Target, (R)-specific enoyl-CoA hydratase: MNALNGYDYEDLQLGMTASFAKTITEADIELFAAASGDTNAVHLDEDFAKTTPFGGRIAHGMLTASVISAALANRLPGPGTIYLSQNVRFKAPVRPGETVQVTVTVTGLHPEKQRVALSTVGKVQDRIVVDGDALVMPTSAKPRMR

Starting antibody Fv, numbered sequentially along each chain: VH: QVQLQESGPGLVKPSETLSLTCTVSGFIDSYYNYHWVRQAPGKGLEWLGVISSSGITIYNTPFTSRLTISVDTSKNQFSLKLSSVTAADTAVYYCARGRRLVAYHWGQGTLVTVSS VL: EIVLTQSPDFQSVTPKEKVTITCRASQSVEFALHWYQQKPDQSPKLLIKHVNQLFSGIPSRFSGSGSGTDFTLTINSLEAEDAATYYCQQTESDVVTFGQGTKLEIK

Computed backbone of the complex, before any changes:
Amino acid sequence: MNALNGYDYEDLQLGMTASFAKTITEADIELFAAASGDTNAVHLDEDFAKTTPFGGRIAHGMLTASVISAALANRLPGPGTIYLSQNVRFKAPVRPGETVQVTVTVTGLHPEKQRVALSTVGKVQDRIVVDGDALVMPTSAKPRMR
Amino acid sequence: QVQLQESGPGLVKPSETLSLTCTVSGFIDSYYNYHWVRQAPGKGLEWLGVISSSGITIYNTPFTSRLTISVDTSKNQFSLKLSSVTAADTAVYYCARGRRLVAYHWGQGTLVTVSS
Amino acid sequence: EIVLTQSPDFQSVTPKEKVTITCRASQSVEFALHWYQQKPDQSPKLLIKHVNQLFSGIPSRFSGSGSGTDFTLTINSLEAEDAATYYCQQTESDVVTFGQGTKLEIK
Repeated sequence: MNALNGYDYEDLQLGMTASFAKTITEADIELFAAASGDTNAVHLDEDFAKTTPFGGRIAHGMLTASVISAALANRLPGPGTIYLSQNVRFKAPVRPGETVQVTVTVTGLHPEKQRVALSTVGKVQDRIVVDGDALVMPTSAKPRMR
Repeated sequence: QVQLQESGPGLVKPSETLSLTCTVSGFIDSYYNYHWVRQAPGKGLEWLGVISSSGITIYNTPFTSRLTISVDTSKNQFSLKLSSVTAADTAVYYCARGRRLVAYHWGQGTLVTVSS
Repeated sequence: EIVLTQSPDFQSVTPKEKVTITCRASQSVEFALHWYQQKPDQSPKLLIKHVNQLFSGIPSRFSGSGSGTDFTLTINSLEAEDAATYYCQQTESDVVTFGQGTKLEIK
């Protein structure tokens, strides 16, 4: 998907939904640790992670949540959308090699500032791993007003 | 009311380059994307590609080696060049514009015949 | 490539009747499905964008429905001027595709 795809505010309706999936690899975890500075051993050191209740390495919660950003920016509303806020709850760990599928659904349309609320739910198979809500501002299709 | 008008030679010889220009009565606006679509006689619509006002292009897969779309914002024009044409390229060629790859406004179309 | 298959290819219709045209995508296009009308010897004209949003100036007898892979264009109370070929279009993929067309003729 490129800069020309996606939806303007005026194209959106309540209940519209889209999905995006990302397989979280060991390499992705290492890249995220480097990029974010979150070098917690539970993500990077298998010997340490085995001593935790997780029993092995897990992805950063924020790496899992970052797939929500991809769903919003790549699919719905798609390219050009400004990401305003996101709340998240981390429901279960994601392990190296697992695929996170995020579903986003339009739950609110606010015409004054053209803001859109979406529910955002990430799953591995049937297991919810992250959920929350996003507020975004898509591009506008209206001719210049004023 | 915006108008789009296709112009160019109506007859092109095989193996040569088909060249068309679309003139937009207003401006080439960054708000829109600009398309070329063709229709062979008696056939359906075939999307060729799109260009933004800044020159970002997407081409339909069969045409990536032969098709060039360009834009000249100072002349309110965008253009199509299709190289190495054959009789299969005989069609009515439309220019169009819209948002999010939806074509809101269409030119009247121009027939290009590829023949010896 | 996302293939759009319309049904039927051709339909002979009576004025004032309800007409339904379908478009099926080879994979989900979410809500990025649009409908165009082309009358004989004319350019295509946008009817409906994003499944069910009537474009400016289009009569309310036209409507659209569906999501994902299965979409329907409906003409409620057909008028003689609606004799045309109808195309669906998807814009979910970078590469835009059209359906093969459905031709409506008046009986």

All structures and outcomes here come from a computational model, and none has been measured.

Round 1 tries H:N33M in heavy-chain CDR-H1, where the asparagine rests against the target's L4 (target residues carry no prefix). The variant scores about level with the parent, the best design so far, and is dropped. Methionine also touches L4, but H:V50 stops doing so, which suggests a mere trade.

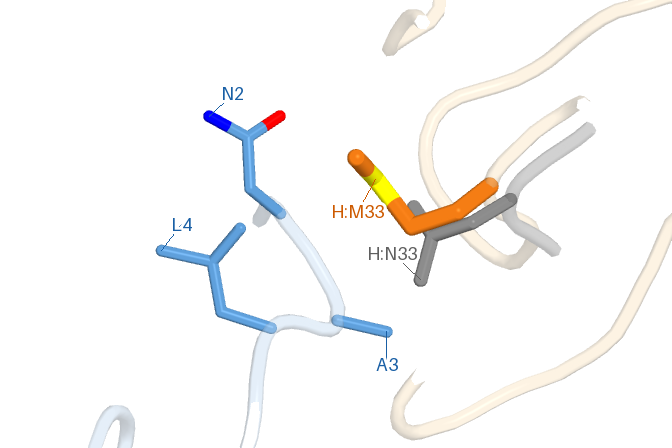
H:N33M beside target N2, A3 and L4, with the old side chain gray, the new one orange and the target blue. Each close-up shows one of several predicted models, with close polar atoms joined by dashes; the text goes by what most predictions agree on, which may be fewer bonds.

Round 2 pairs H:R99M with H:L101F in CDR-H3, replacing a salt bridge partner of D8 and a hydrophobic neighbor of L4. The calculation strongly disfavors the pair. No reliable pose emerges, so lost charge and added bulk both remain possible causes.

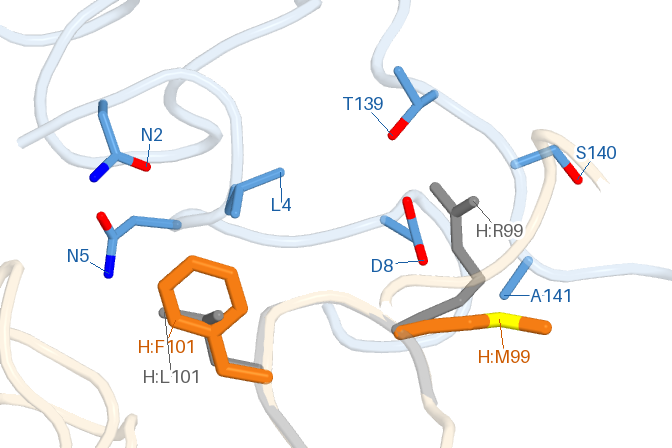
H:R99M and H:L101F overlaid on the parent's pose, near target L4 and D8.

Round 3 combines H:V50K, at a CDR-H2 valine touching L4, with H:R99T, at the arginine paired with D8. It scores far below the parent. The model cannot place this antibody confidently; losing the salt bridge or putting a charge beside leucine could each be responsible.

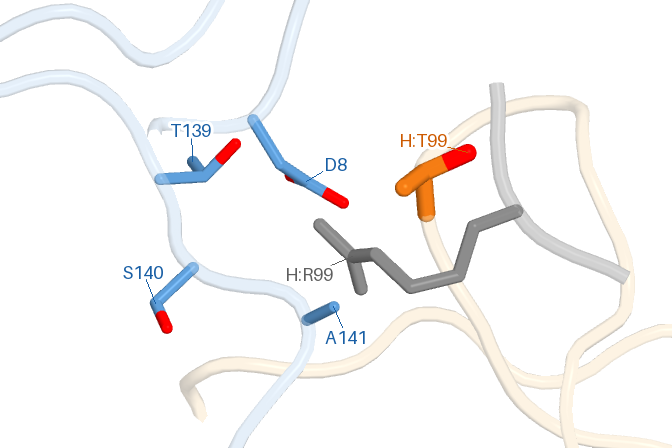
H:R99T with target D8 and T139 to A141.

Round 4 makes L:S93Y in light-chain CDR-L3, where serine's backbone hydrogen-bonds to N5. The prediction hardly moves, and the parent stays. Tyrosine keeps that bond, presumably because a main-chain contact depends little on the side chain.

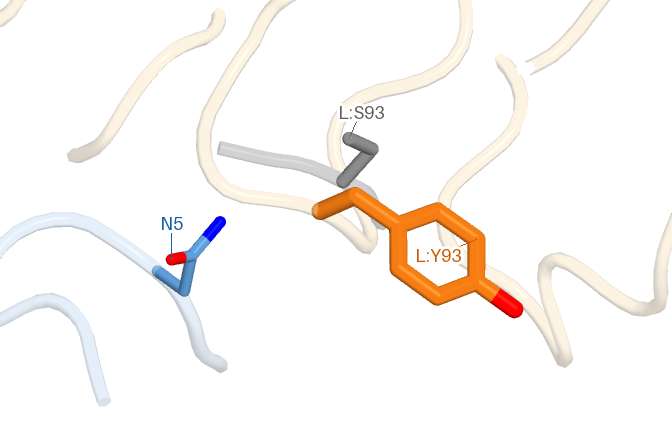
L:S93Y beside target N5.

Round 5 tests L:N52S in CDR-L2, at a hydrogen bond to Q13. The calculation has no real preference, so asparagine remains. Serine makes the bond too, and although a few contacts disappear elsewhere, a smaller polar group seems sufficient.

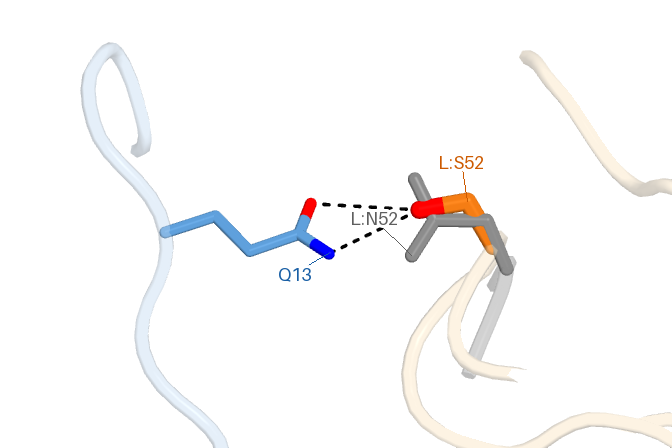
L:N52S beside target Q13.

Round 6 introduces H:Y31E and H:R99Y. The CDR-H1 tyrosine lies against A141 and K142 and bonds to the A141 backbone, while the arginine pairs with D8. By the model, this variant is far less likely to bind. There is no trustworthy pose, but both mutations make the binder more negative, which may suit D8 poorly.

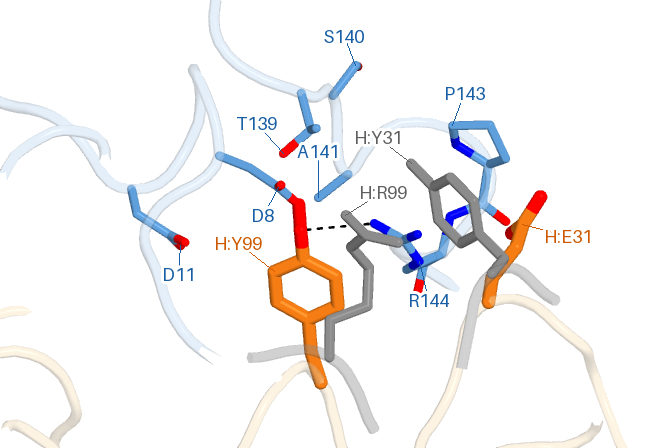
H:Y31E and H:R99Y near target D8, D11 and A141.

Round 7 brings L:H50Y to CDR-L2, where histidine contacts Y7 and hydrogen-bonds to D11. The modelled interface improves, making this the new parent. Tyrosine touches Y7 and D11 and also reaches M16, so the larger ring probably covers this partly hydrophobic patch better. Elsewhere, H:D29 gains a salt bridge to R144, while backbone bonds from L:F31 and L:S93 disappear.

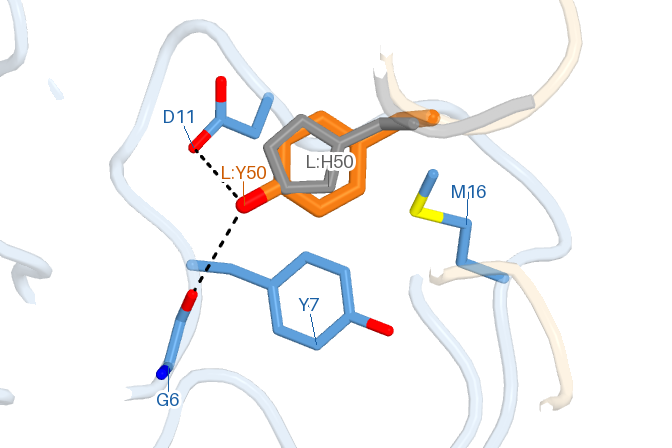
L:H50Y among target G6, Y7, D11 and M16.

Round 8 tries L:E30M in CDR-L1, whose glutamate now only grazes T17 and A18. The result is essentially a tie, and the mutation is not kept. Methionine settles against T17, apparently too minor a contact to matter.

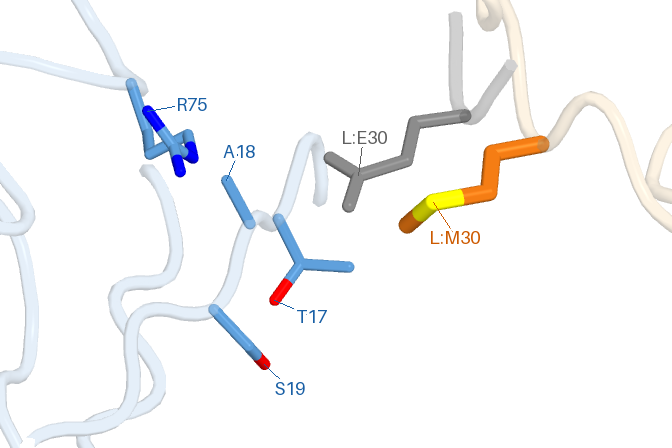
L:E30M near target T17, A18 and S19.

Round 9 changes that same glutamate with L:E30D and adds L:F31Y, at a ring resting on M16. The pair scores about even with the parent, which stands. The pose shifts: aspartate bonds to the T17 backbone and tyrosine spans Q13, G15 and M16, but L:N52 loses its bond to Q13 and L:Q53 its packing against D11. The gains and losses may cancel.

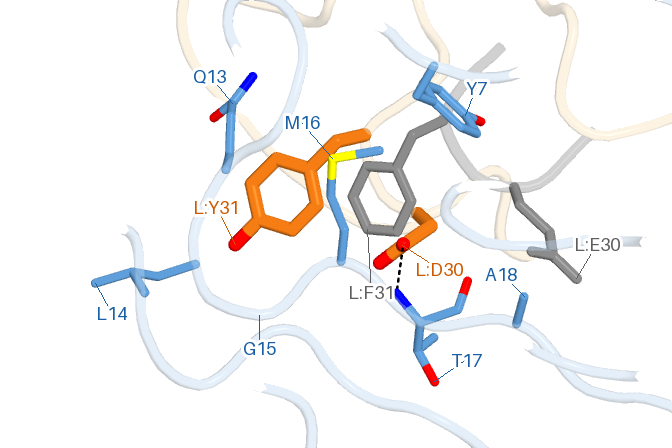
L:E30D and L:F31Y along target Q13 to A18.

Round 10 makes H:R100K in CDR-H3. In the current parent, the arginine runs along N5, G6 and Y7 and bonds to the N5 backbone. Lysine is favored by the calculation and carried forward. It lies along G6, Y7 and D8, forming a salt bridge with D8 and a hydrogen bond to T139, though the H:D29 bridge is lost. The shorter side chain seems to position the same charge better.

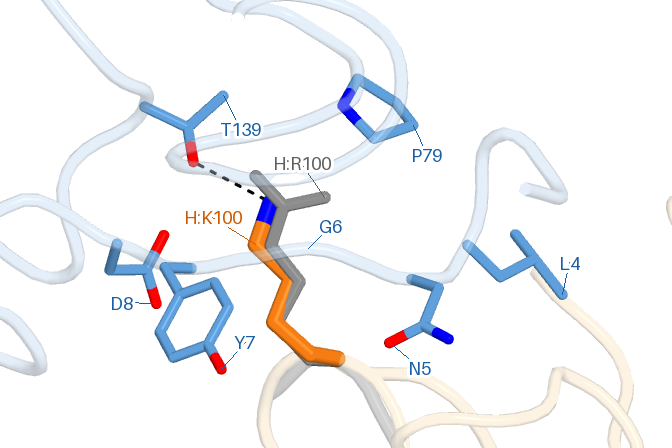
H:R100K with target N5 to D8 and T139.

Round 11 tests H:L101Y, where leucine nestles against L4 and N5. The modelled interface deteriorates sharply. Tyrosine retains L4 and bonds to N2, but no longer sits against N5, and both H:K100 and L:Y50 lose contact with G6. A bulky ring may displace its neighbors, which would also fit the phenylalanine in round 2.

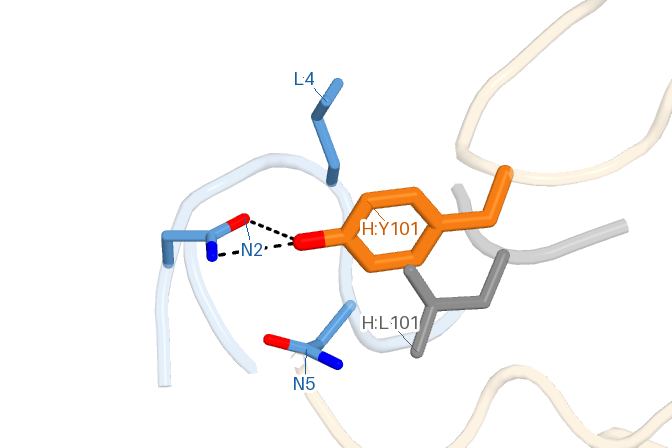
H:L101Y beside target N2, L4 and N5.

Round 12 tries L:Y50R. By now this tyrosine touches Y7 and D11 and hydrogen-bonds to D11 and the G6 backbone. The variant scores below the parent. Arginine keeps the same partners and even forms a salt bridge with D11, so the contacts do not explain the drop. Perhaps tyrosine's ring fits better than either histidine or a flexible cation.

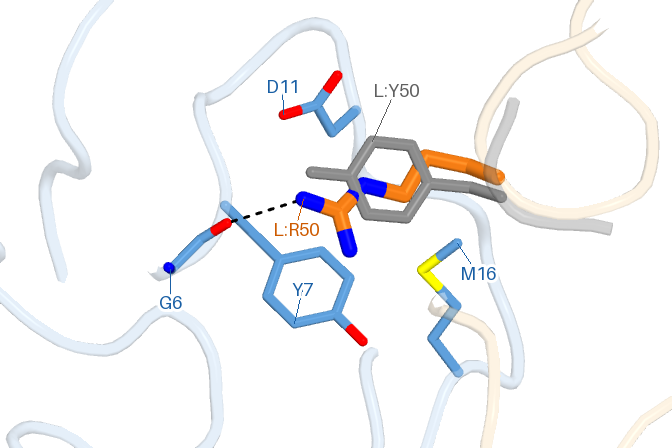
L:Y50R among target G6, Y7, D11 and M16.

Round 13 makes H:R99H alone, at an arginine that bridges to D8, bonds to the S140 backbone and leans on A141. Binding becomes much less likely, by the model. Histidine retains only A141, probably because it is shorter and mostly uncharged. This isolates the position and suggests that losing H:R99 contributed in rounds 2, 3 and 6.

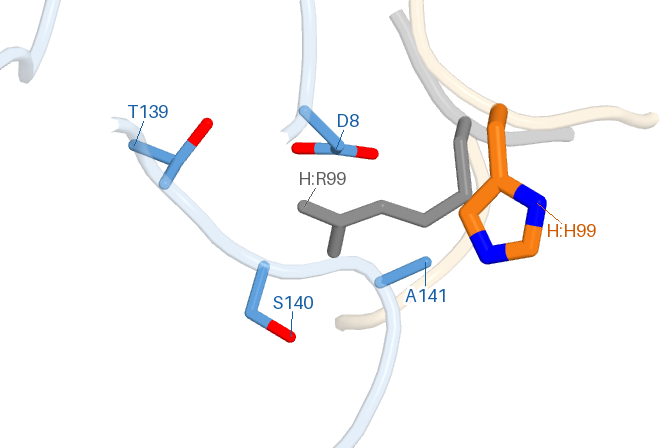
H:R99H with target D8, S140 and A141.

Round 14 combines H:Y31R with L:E92F. The tyrosine contacts A141 and bonds to its backbone, and the CDR-L3 glutamate forms a salt bridge with R75. Together they score above the parent, and both are kept. The new arginine merely brushes A141 and P143, while phenylalanine lies against R75. An aromatic face can pair well with arginine, but neither mutation is tested alone, so the credit cannot be assigned.

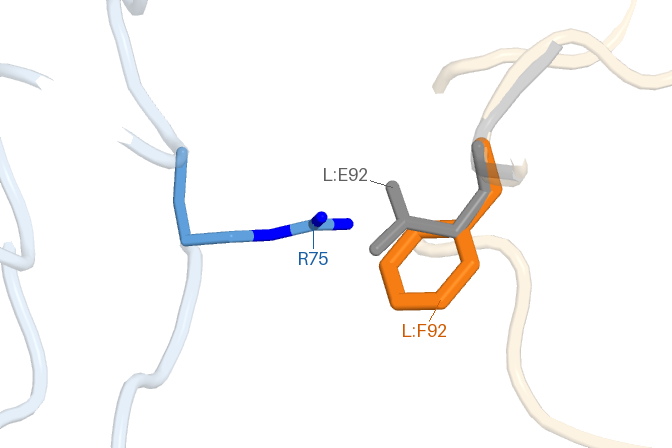
L:E92F beside target R75.

Round 15 tests H:K100G, at the lysine that lines G6 to D8 and bonds with D8 and T139. It is heavily disfavored by the calculation. Glycine only skims L4 and N5, H:L101 loses L4, and L:Y50 loses its hydrogen bonds. The missing charge and a floppier loop are both plausible causes.

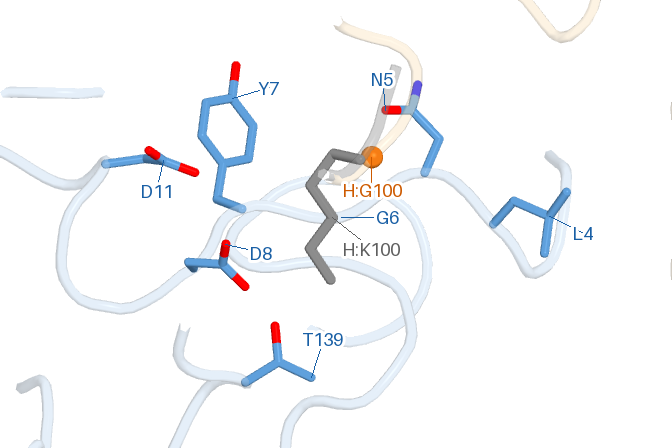
H:K100G near target L4 to D8 and T139.

Round 16 pairs H:R99Y with L:F31L. The arginine engages D8, S140 and A141, and the phenylalanine covers M16 and T17. This variant lands far below the parent. With no dependable pose, the leucine's effect is unknown, though round 13 suggests that losing the arginine could suffice.

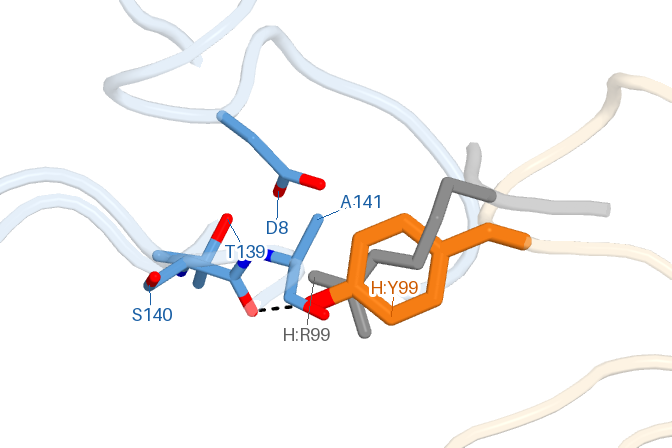
H:R99Y with target D8 and T139 to A141.

The best design comes from round 14 and carries H:Y31R, H:R100K, L:H50Y and L:E92F. It scores far above the start, with a confidently predicted interface.

Its sequence: VH: QVQLQESGPGLVKPSETLSLTCTVSGFIDSRYNYHWVRQAPGKGLEWLGVISSSGITIYNTPFTSRLTISVDTSKNQFSLKLSSVTAADTAVYYCARGRKLVAYHWGQGTLVTVSS VL: EIVLTQSPDFQSVTPKEKVTITCRASQSVEFALHWYQQKPDQSPKLLIKYVNQLFSGIPSRFSGSGSGTDFTLTINSLEAEDAATYYCQQTFSDVVTFGQGTKLEIK

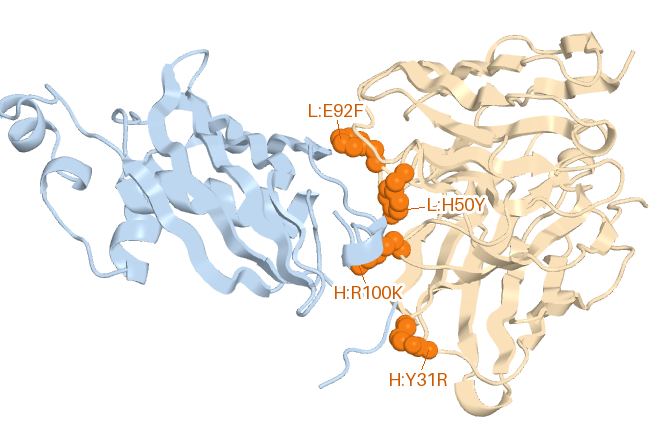
The final complex, with the target pale blue, the binder pale orange and side chains that differ from the start as orange spheres.

For this target, the predictions favor positive charge from CDR-H3 at D8: arginine at H:99, which also reaches S140 and A141, and lysine at H:100, which also reaches T139. They favor keeping leucine at H:101 against L4 and N5, and prefer tyrosine to histidine or arginine at L:50, over Y7 and D11. Phenylalanine at L:92 and arginine at H:31 are supported only as a pair. H:33, L:30, L:52 and L:93 tolerate the substitutions tried, without predicted gain.

The model argues against replacing H:R99, stripping the side chain from H:100 or putting an aromatic ring at H:101. A new salt bridge or hydrogen bond is no guarantee of a better prediction, so check how the side chain fits and what its neighbors lose.